# Fitting a Minibinder to Ribosomal Protein bS20

How can a binder engage a surface where greasy side chains lie among positive charges? That is the problem posed by this site on the small ribosomal subunit protein bS20 from a Gammaproteobacteria bacterium. Every structure and binding effect described here is a computed estimate that awaits experimental testing.

Target sequence: MSSLSRPMANIQSAKKRSRQANSRNALKSSQRASIRTMIKSVEEAINQKDSSKAKDLFASAQKALDKLANKKVLPKNKVARQKSRLSNSIKKLG

Starting binder, 89 residues: SDDDDARRARREIRRARRRARRRLRRYRPENMSRADRRAAERRLDDKFDLIEMLFGDADGLAELRRRLRDLLTGLRAAIRSGGDAAFFQ

In silico complex, binder last:
Amino acid sequence: MSSLSRPMANIQSAKKRSRQANSRNALKSSQRASIRTMIKSVEEAINQKDSSKAKDLFASAQKALDKLANKKVLPKNKVARQKSRLSNSIKKLG
Amino acid sequence: SDDDDARRARREIRRARRRARRRLRRYRPENMSRADRRAAERRLDDKFDLIEMLFGDADGLAELRRRLRDLLTGLRAAIRSGGDAAFFQ
């Protein structure tokens, strides 16, 4: 018993577009959360003066940052600046 | 809503940055050169720029608040230690 005032095909297309937008937003949110965790781990290793751990964690974080910058999830100029800051902090460890 | 959370996130970051800048401006140790002050200001802004990059959308508000609290706590600790803490490195 349908009393819809508009065509069913239009309703289904709108739901598909909404699900696709939600999926893309969820993916971007998950990618940002992953990067936050990686960078937090790098910063913790730097704070603990653990140069070997910081270098290993930064290698992984750098690849993830570059990937997200290439996908335009993160701005390239800001990614480059943060990579330089973290790299310099790690060099100072030793 | 997501839009409301995004506005809250941006507002909280701005407030925290203003608080941090004000504390750093008031911190006037005898041994801090103008070059050291400029470096500390750049480092503070770099930390907030990272937070803006990572938290500027509608997600992570609770984690953002913890991160801002930790940043301000780290600034206070660095000030107490006379500017030698990793915060200013």

The binder initially lays Leu50, Met53 and Leu54, on its second helix, against a patch that includes target Ile39, Leu74 and Val79. Nearby, binder Asp57, Asp59 and Glu63 form salt bridges with target Arg32 or Arg36. Mutations always refer to the binder, and each mutant is made from and compared with the incumbent, the best design so far.

## The periphery

With T73R, computed binding goes up. Neither threonine nor arginine at this position on helix 3 makes lasting contact with the target, so the contacts do not explain the gain. Arginine favors a helix more than threonine does, which might help indirectly. This mutant becomes the incumbent.

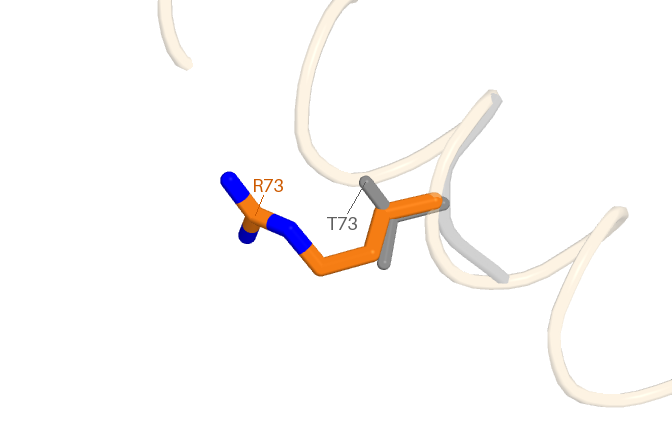
The T73R site, with no target residue near enough to draw; close-ups show the old side chain in gray, the new one in orange and target residues in blue. In every panel, a dashed line is a polar contact in that particular model; a bond that most other predictions lack is treated as absent in the text.

The double mutant R42K/F55I sends computed binding down and is set aside. Both positions lie on helix 2, and position 42 stays clear of the target. Binder Phe55 rests against target Arg36, a contact that isoleucine fails to keep. The binder also moves, losing its Glu63 salt bridge to that arginine while gaining others to target Lys78 and Arg81. The missing aromatic ring is a plausible cause, though the pair does not isolate it.

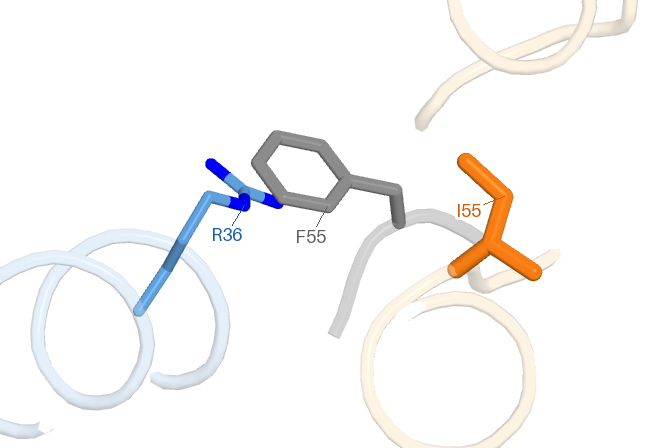
F55I beside target Arg36.

R42Q/Q89D leaves computed binding essentially level. The new Gln42 only grazes target Arg81. At the binder's C-terminus, aspartate keeps the backbone hydrogen bond to target Ser89 but gives up glutamine's packing against target Lys92. These small changes may cancel or simply matter little, and the incumbent stays.

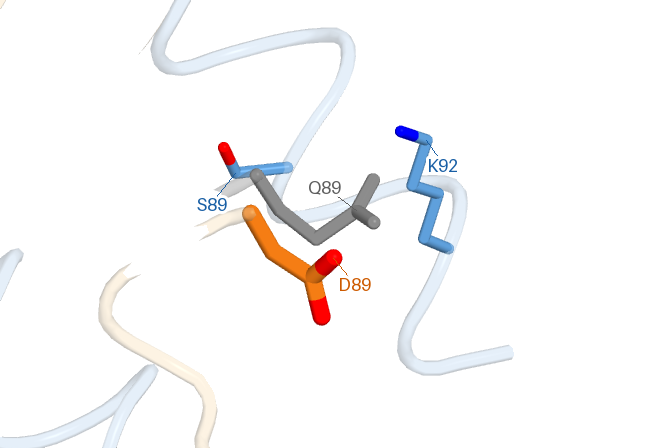
Q89D with target Ser89 and Lys92.

## Helix 2 and the hydrophobic patch

Computed binding goes down with M53L. Leucine reaches the same target residues as methionine, Leu74, Pro75, Lys78 and Val79, so a change of partners cannot account for the loss. Perhaps the flexible, unbranched methionine fits between them more closely. Met53 is retained.

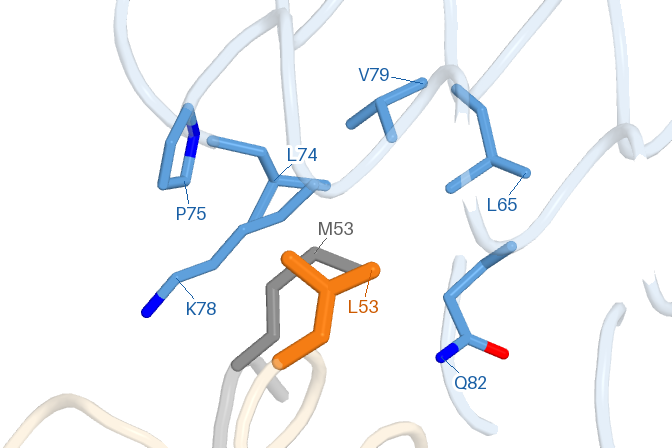
M53L among target Leu65, Leu74, Pro75, Lys78, Val79 and Gln82.

For M53Q, computed binding goes down sharply, and no reliable arrangement of the complex emerges. Glutamine is close to methionine in length, but it brings a polar amide to a largely hydrocarbon surface. Stripping water from that amide without offering it hydrogen bonds would be costly. The mutation is dropped.

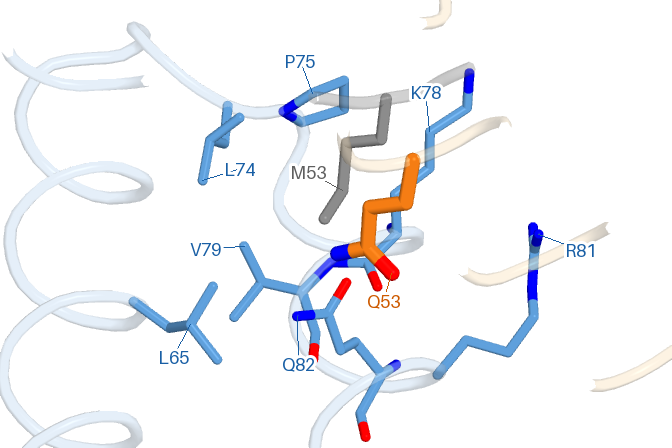
M53Q with target Leu65, Leu74, Pro75, Lys78, Val79, Arg81 and Gln82.

L50V/R67N makes computed binding go up. On helix 2, valine keeps leucine's contact with target Ile39 but loses the one with Gln82. On helix 3, Arg67 only brushes target Arg36 and Lys40, both positive like itself, whereas asparagine lies against Arg36 and hydrogen-bonds to it.

The binder also settles differently: its Asp46 forms a salt bridge with target Arg85, its Lys47 no longer crowds that arginine, and its Met53 reaches target Leu65. Relief of charge repulsion may contribute, but neither mutation can be credited alone. Both pass into the new incumbent.

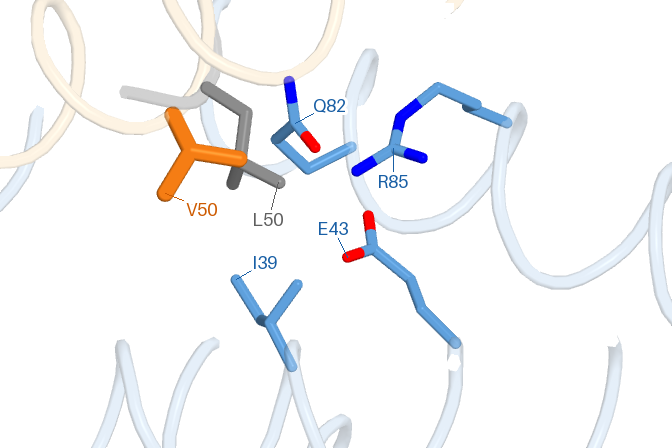
L50V with target Ile39, Glu43, Gln82 and Arg85.

M53H takes computed binding far down, leaving the binder's placement uncertain. The incumbent's methionine nestles among target Leu65, Leu74, Lys78, Val79 and Gln82, and histidine replaces it with a rigid, polar ring. Together with the leucine and glutamine results, this suggests that the pocket needs both nonpolar character and an adaptable shape. Methionine stays.

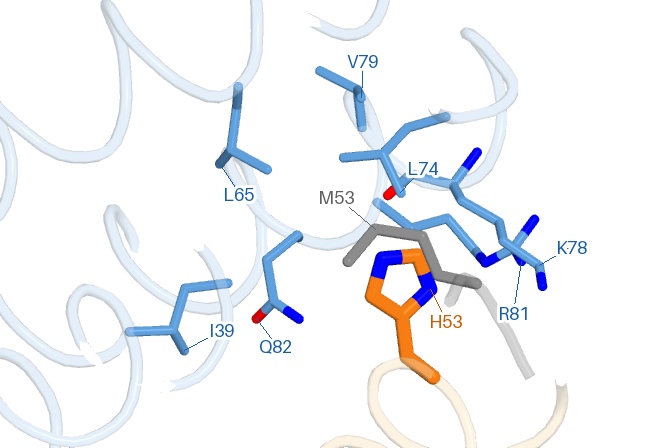
M53H with target Ile39, Leu65, Leu74, Lys78, Val79, Arg81 and Gln82.

## The surface around the target's arginines

Under D46Q/L54D, computed binding goes down steeply, and the complex cannot be modelled with confidence. The first mutation removes the charge that pairs with target Arg85. The second puts a short carboxylate where Leu54 lies against target Arg32, Ile35 and Arg36. Either change on helix 2 could be damaging, and neither is kept.

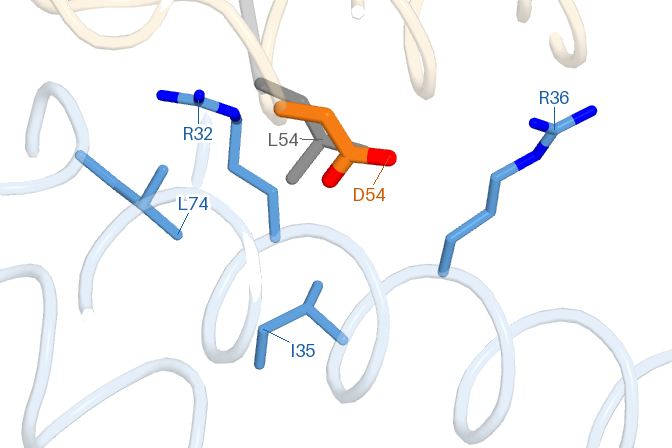
L54D overlaid on the incumbent's pose, with target Arg32, Ile35, Arg36 and Leu74.

The mutant D49H/E63S also sends computed binding far down, with no dependable model of the complex. Asp49, on helix 2, only skims target Gln82. Glu63, on helix 3, hydrogen-bonds to target Ser29 and forms a salt bridge with Arg32, which a short, neutral serine cannot reproduce. Losing two acids opposite a basic surface may explain the result, and the pair is discarded.

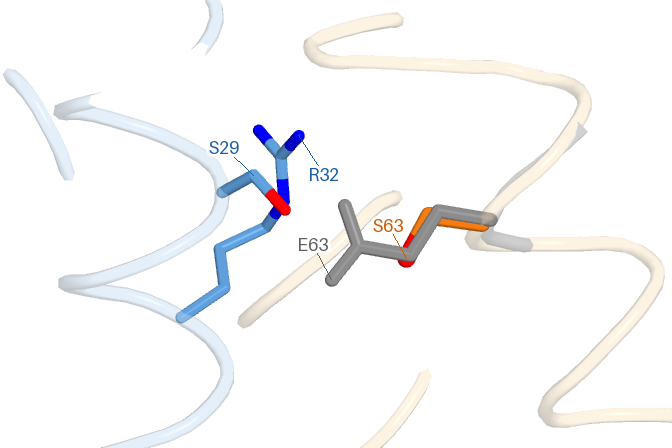
E63S placed on the incumbent's pose, with target Ser29 and Arg32.

With L54R alone, computed binding goes down a long way, and the binder finds no convincing position. The mutation replaces leucine's compact hydrocarbon with a positive charge between target Arg32 and Arg36, next to Ile35. Repulsion and lost packing probably act together. Leu54 is retained.

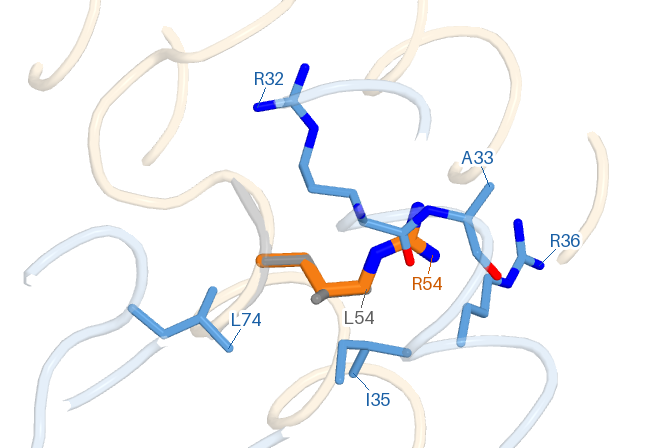
L54R superimposed on the incumbent's pose, with target Arg32, Ala33, Ile35, Arg36 and Leu74.

Computed binding goes up for N67Q. Glutamine carries the same amide on a chain one carbon longer, keeping the hydrogen bond to target Arg36 while giving up asparagine's packing against it. Elsewhere, binder Lys47 gains a salt bridge with target Glu43, binder Val50 reaches Gln82 and binder Ile51 meets Arg36, although some contacts lapse, including Glu63's hydrogen bond to target Ser29. The extra reach may let helix 2 seat more favorably. This mutant is the new incumbent.

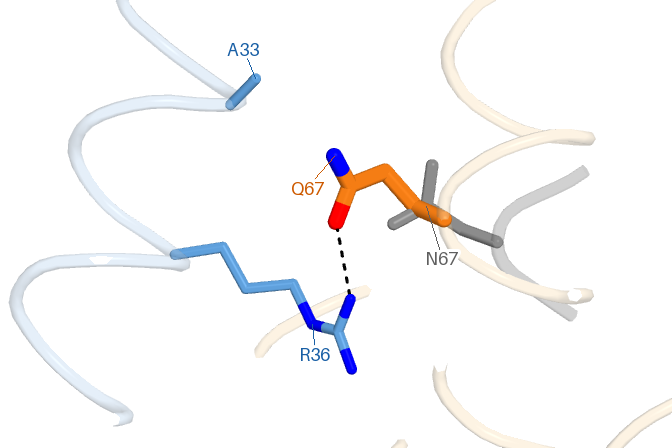
N67Q with target Ala33 and Arg36.

L54E drives computed binding far down. Glutamate does form a salt bridge with target Arg36 and touches Ala33, but it loses leucine's contacts with Arg32, Ile35 and Leu74, including a backbone hydrogen bond to Arg32. The binder moves, and its Met53 leaves target Val79. Since charges of both signs fare badly here, nonpolar packing appears to matter more than pairing with the arginines. The incumbent stands.

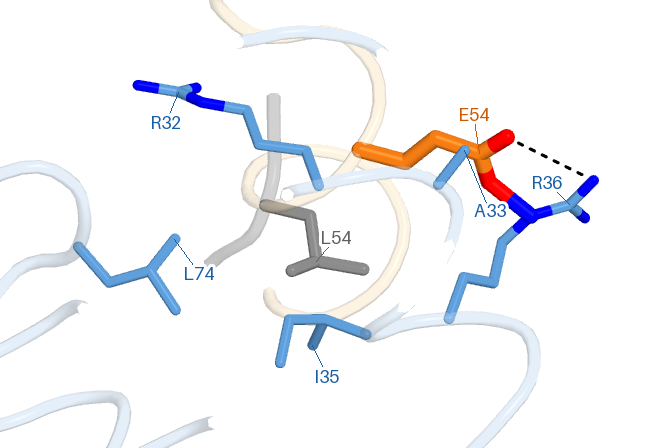
L54E with target Arg32, Ala33, Ile35, Arg36 and Leu74.

For D46N/E63R, computed binding again goes down heavily. Asn46 still lies against target Arg85, but Arg63 scarcely reaches target Ser29, where glutamate rests against both Ser29 and Ala33. The contacts of binder Lys47 with target Glu43 and of binder Ile51 with target Arg36 also disappear. Neither original acid forms a salt bridge in this incumbent, so the cost may come partly from making the binder more positive near a positive target. Both acids stay.

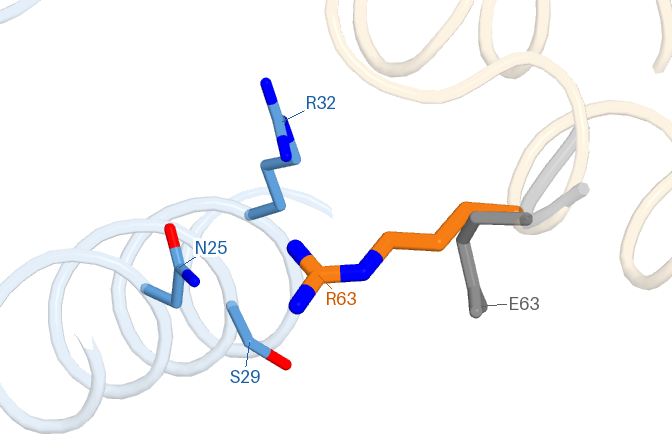
E63R with target Asn25, Ser29 and Arg32, the old binder being laid onto the new pose.

E52L/L54V brings computed binding far down, and no trustworthy complex is predicted. Leucine at 52 cannot keep glutamate's salt bridge with target Lys78. Valine at 54 is nonpolar, but it is shorter than leucine and less suited to a helix, so it may fail to span target Ile35 and Leu74. The two effects cannot be separated, and neither mutation is carried forward.

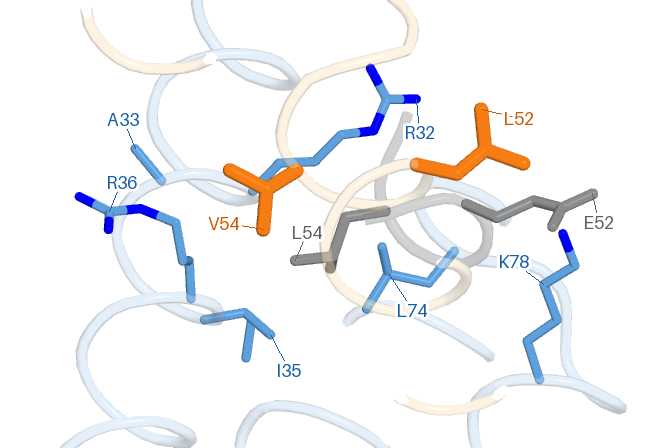
L54V and E52L with target Arg32, Ala33, Ile35, Arg36, Leu74 and Lys78.

## The loops and helix 3

Computed binding goes down with the loop mutations D57E/A85R. Binder Asp57 lightly touches target Pro75, and binder Ala85 lightly touches target Asn47, while neither replacement holds a contact. The binder changes position, losing its Lys47 salt bridge and bringing its Arg43 near target Arg85, a like charge. Such slight local contacts do not readily explain the movement. The incumbent remains.

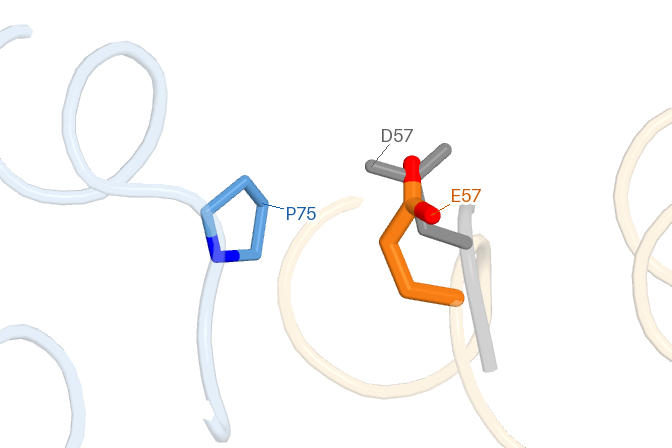
D57E near target Pro75.

Q67M/A86P makes computed binding go down as well. Methionine lies against target Arg36 but lacks the amide oxygen that accepts its hydrogen bond. Proline, in the binder's terminal loop, loses alanine's faint contacts with target Glu44 and Asn47. Binder Glu52 also loses its salt bridge to target Lys78, while binder Asp59 gains one to Lys28. The result fits a preference for an amide at 67, although proline may share responsibility. Neither change is adopted.

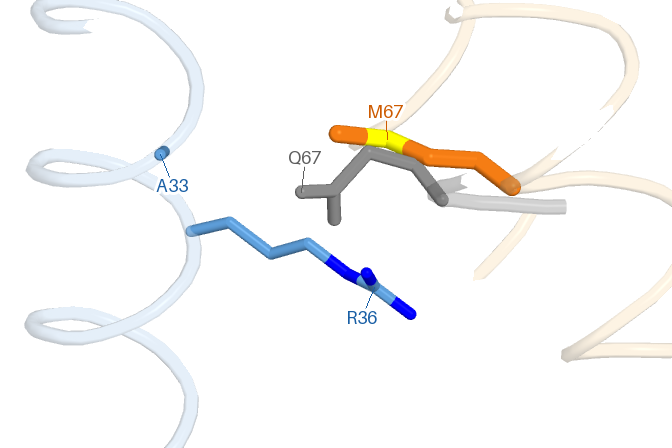
Q67M with target Ala33 and Arg36.

With A58D, computed binding goes down a great deal. Alanine, in the loop after helix 2, sits against target Arg32, and aspartate turns that contact into a salt bridge. However, the binder is displaced: its Arg19 approaches target Arg36 and Lys40, and its Lys47, Val50 and Ile51 lose the contacts gained with N67Q. The new bridge apparently cannot repay the disturbed fit, so Ala58 stays.

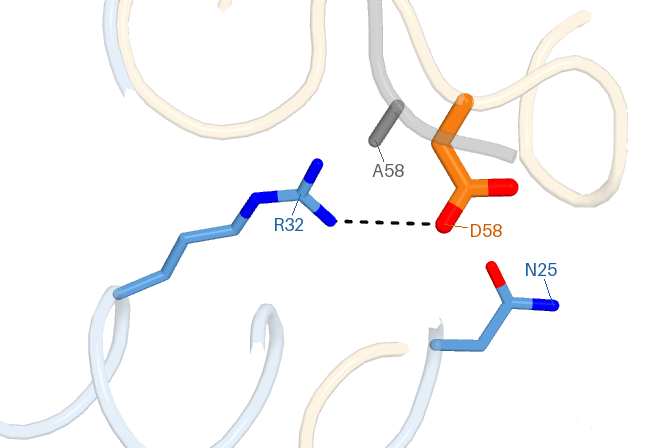
A58D with target Asn25 and Arg32.

## The assembled interface

The best design carries T73R, L50V and R67Q, the last reached by way of asparagine. Its computed binding is far above that of the starting binder, and its interface is predicted with confidence.

Final binder: SDDDDARRARREIRRARRRARRRLRRYRPENMSRADRRAAERRLDDKFDVIEMLFGDADGLAELRRQLRDLLRGLRAAIRSGGDAAFFQ

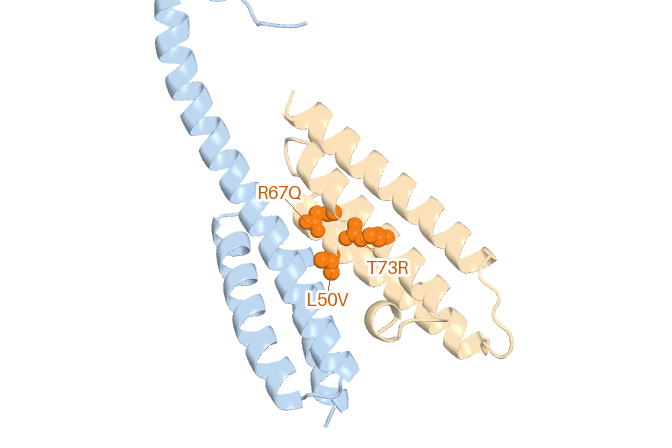
The whole final complex, with the target in pale blue, the binder in pale orange and the side chains that differ from the start as orange spheres.

The predictions favor a nonpolar center on the binder's second helix. Met53 fits among target Leu65, Lys78, Val79 and Gln82, while Leu54 covers Ile35 and Leu74 beside Arg32 and Arg36. Binder Val50 meets target Ile39 and Gln82, and binder Ile51, Phe55 and Ala58 lie against the two arginines.

Around this center, the predictions favor a neutral amide at binder position 67, preferably glutamine, to hydrogen-bond with target Arg36. Salt bridges link binder Glu52 to target Lys78, binder Asp70 to target Arg36 and Lys40, and binder Lys47 to target Glu43. The acids at binder positions 46 and 63 also seem worth keeping, though they were changed only in double mutants. Binder Arg73 is favored without any lasting target contact.

The changes to avoid, on these predictions, are polar or branched replacements for Met53, a charge of either sign at 54, aspartate at 58 and, more tentatively, added positive charge facing the target's arginines. Even on this basic surface, a new salt bridge is predicted to be a poor exchange for a well-fitted nonpolar contact.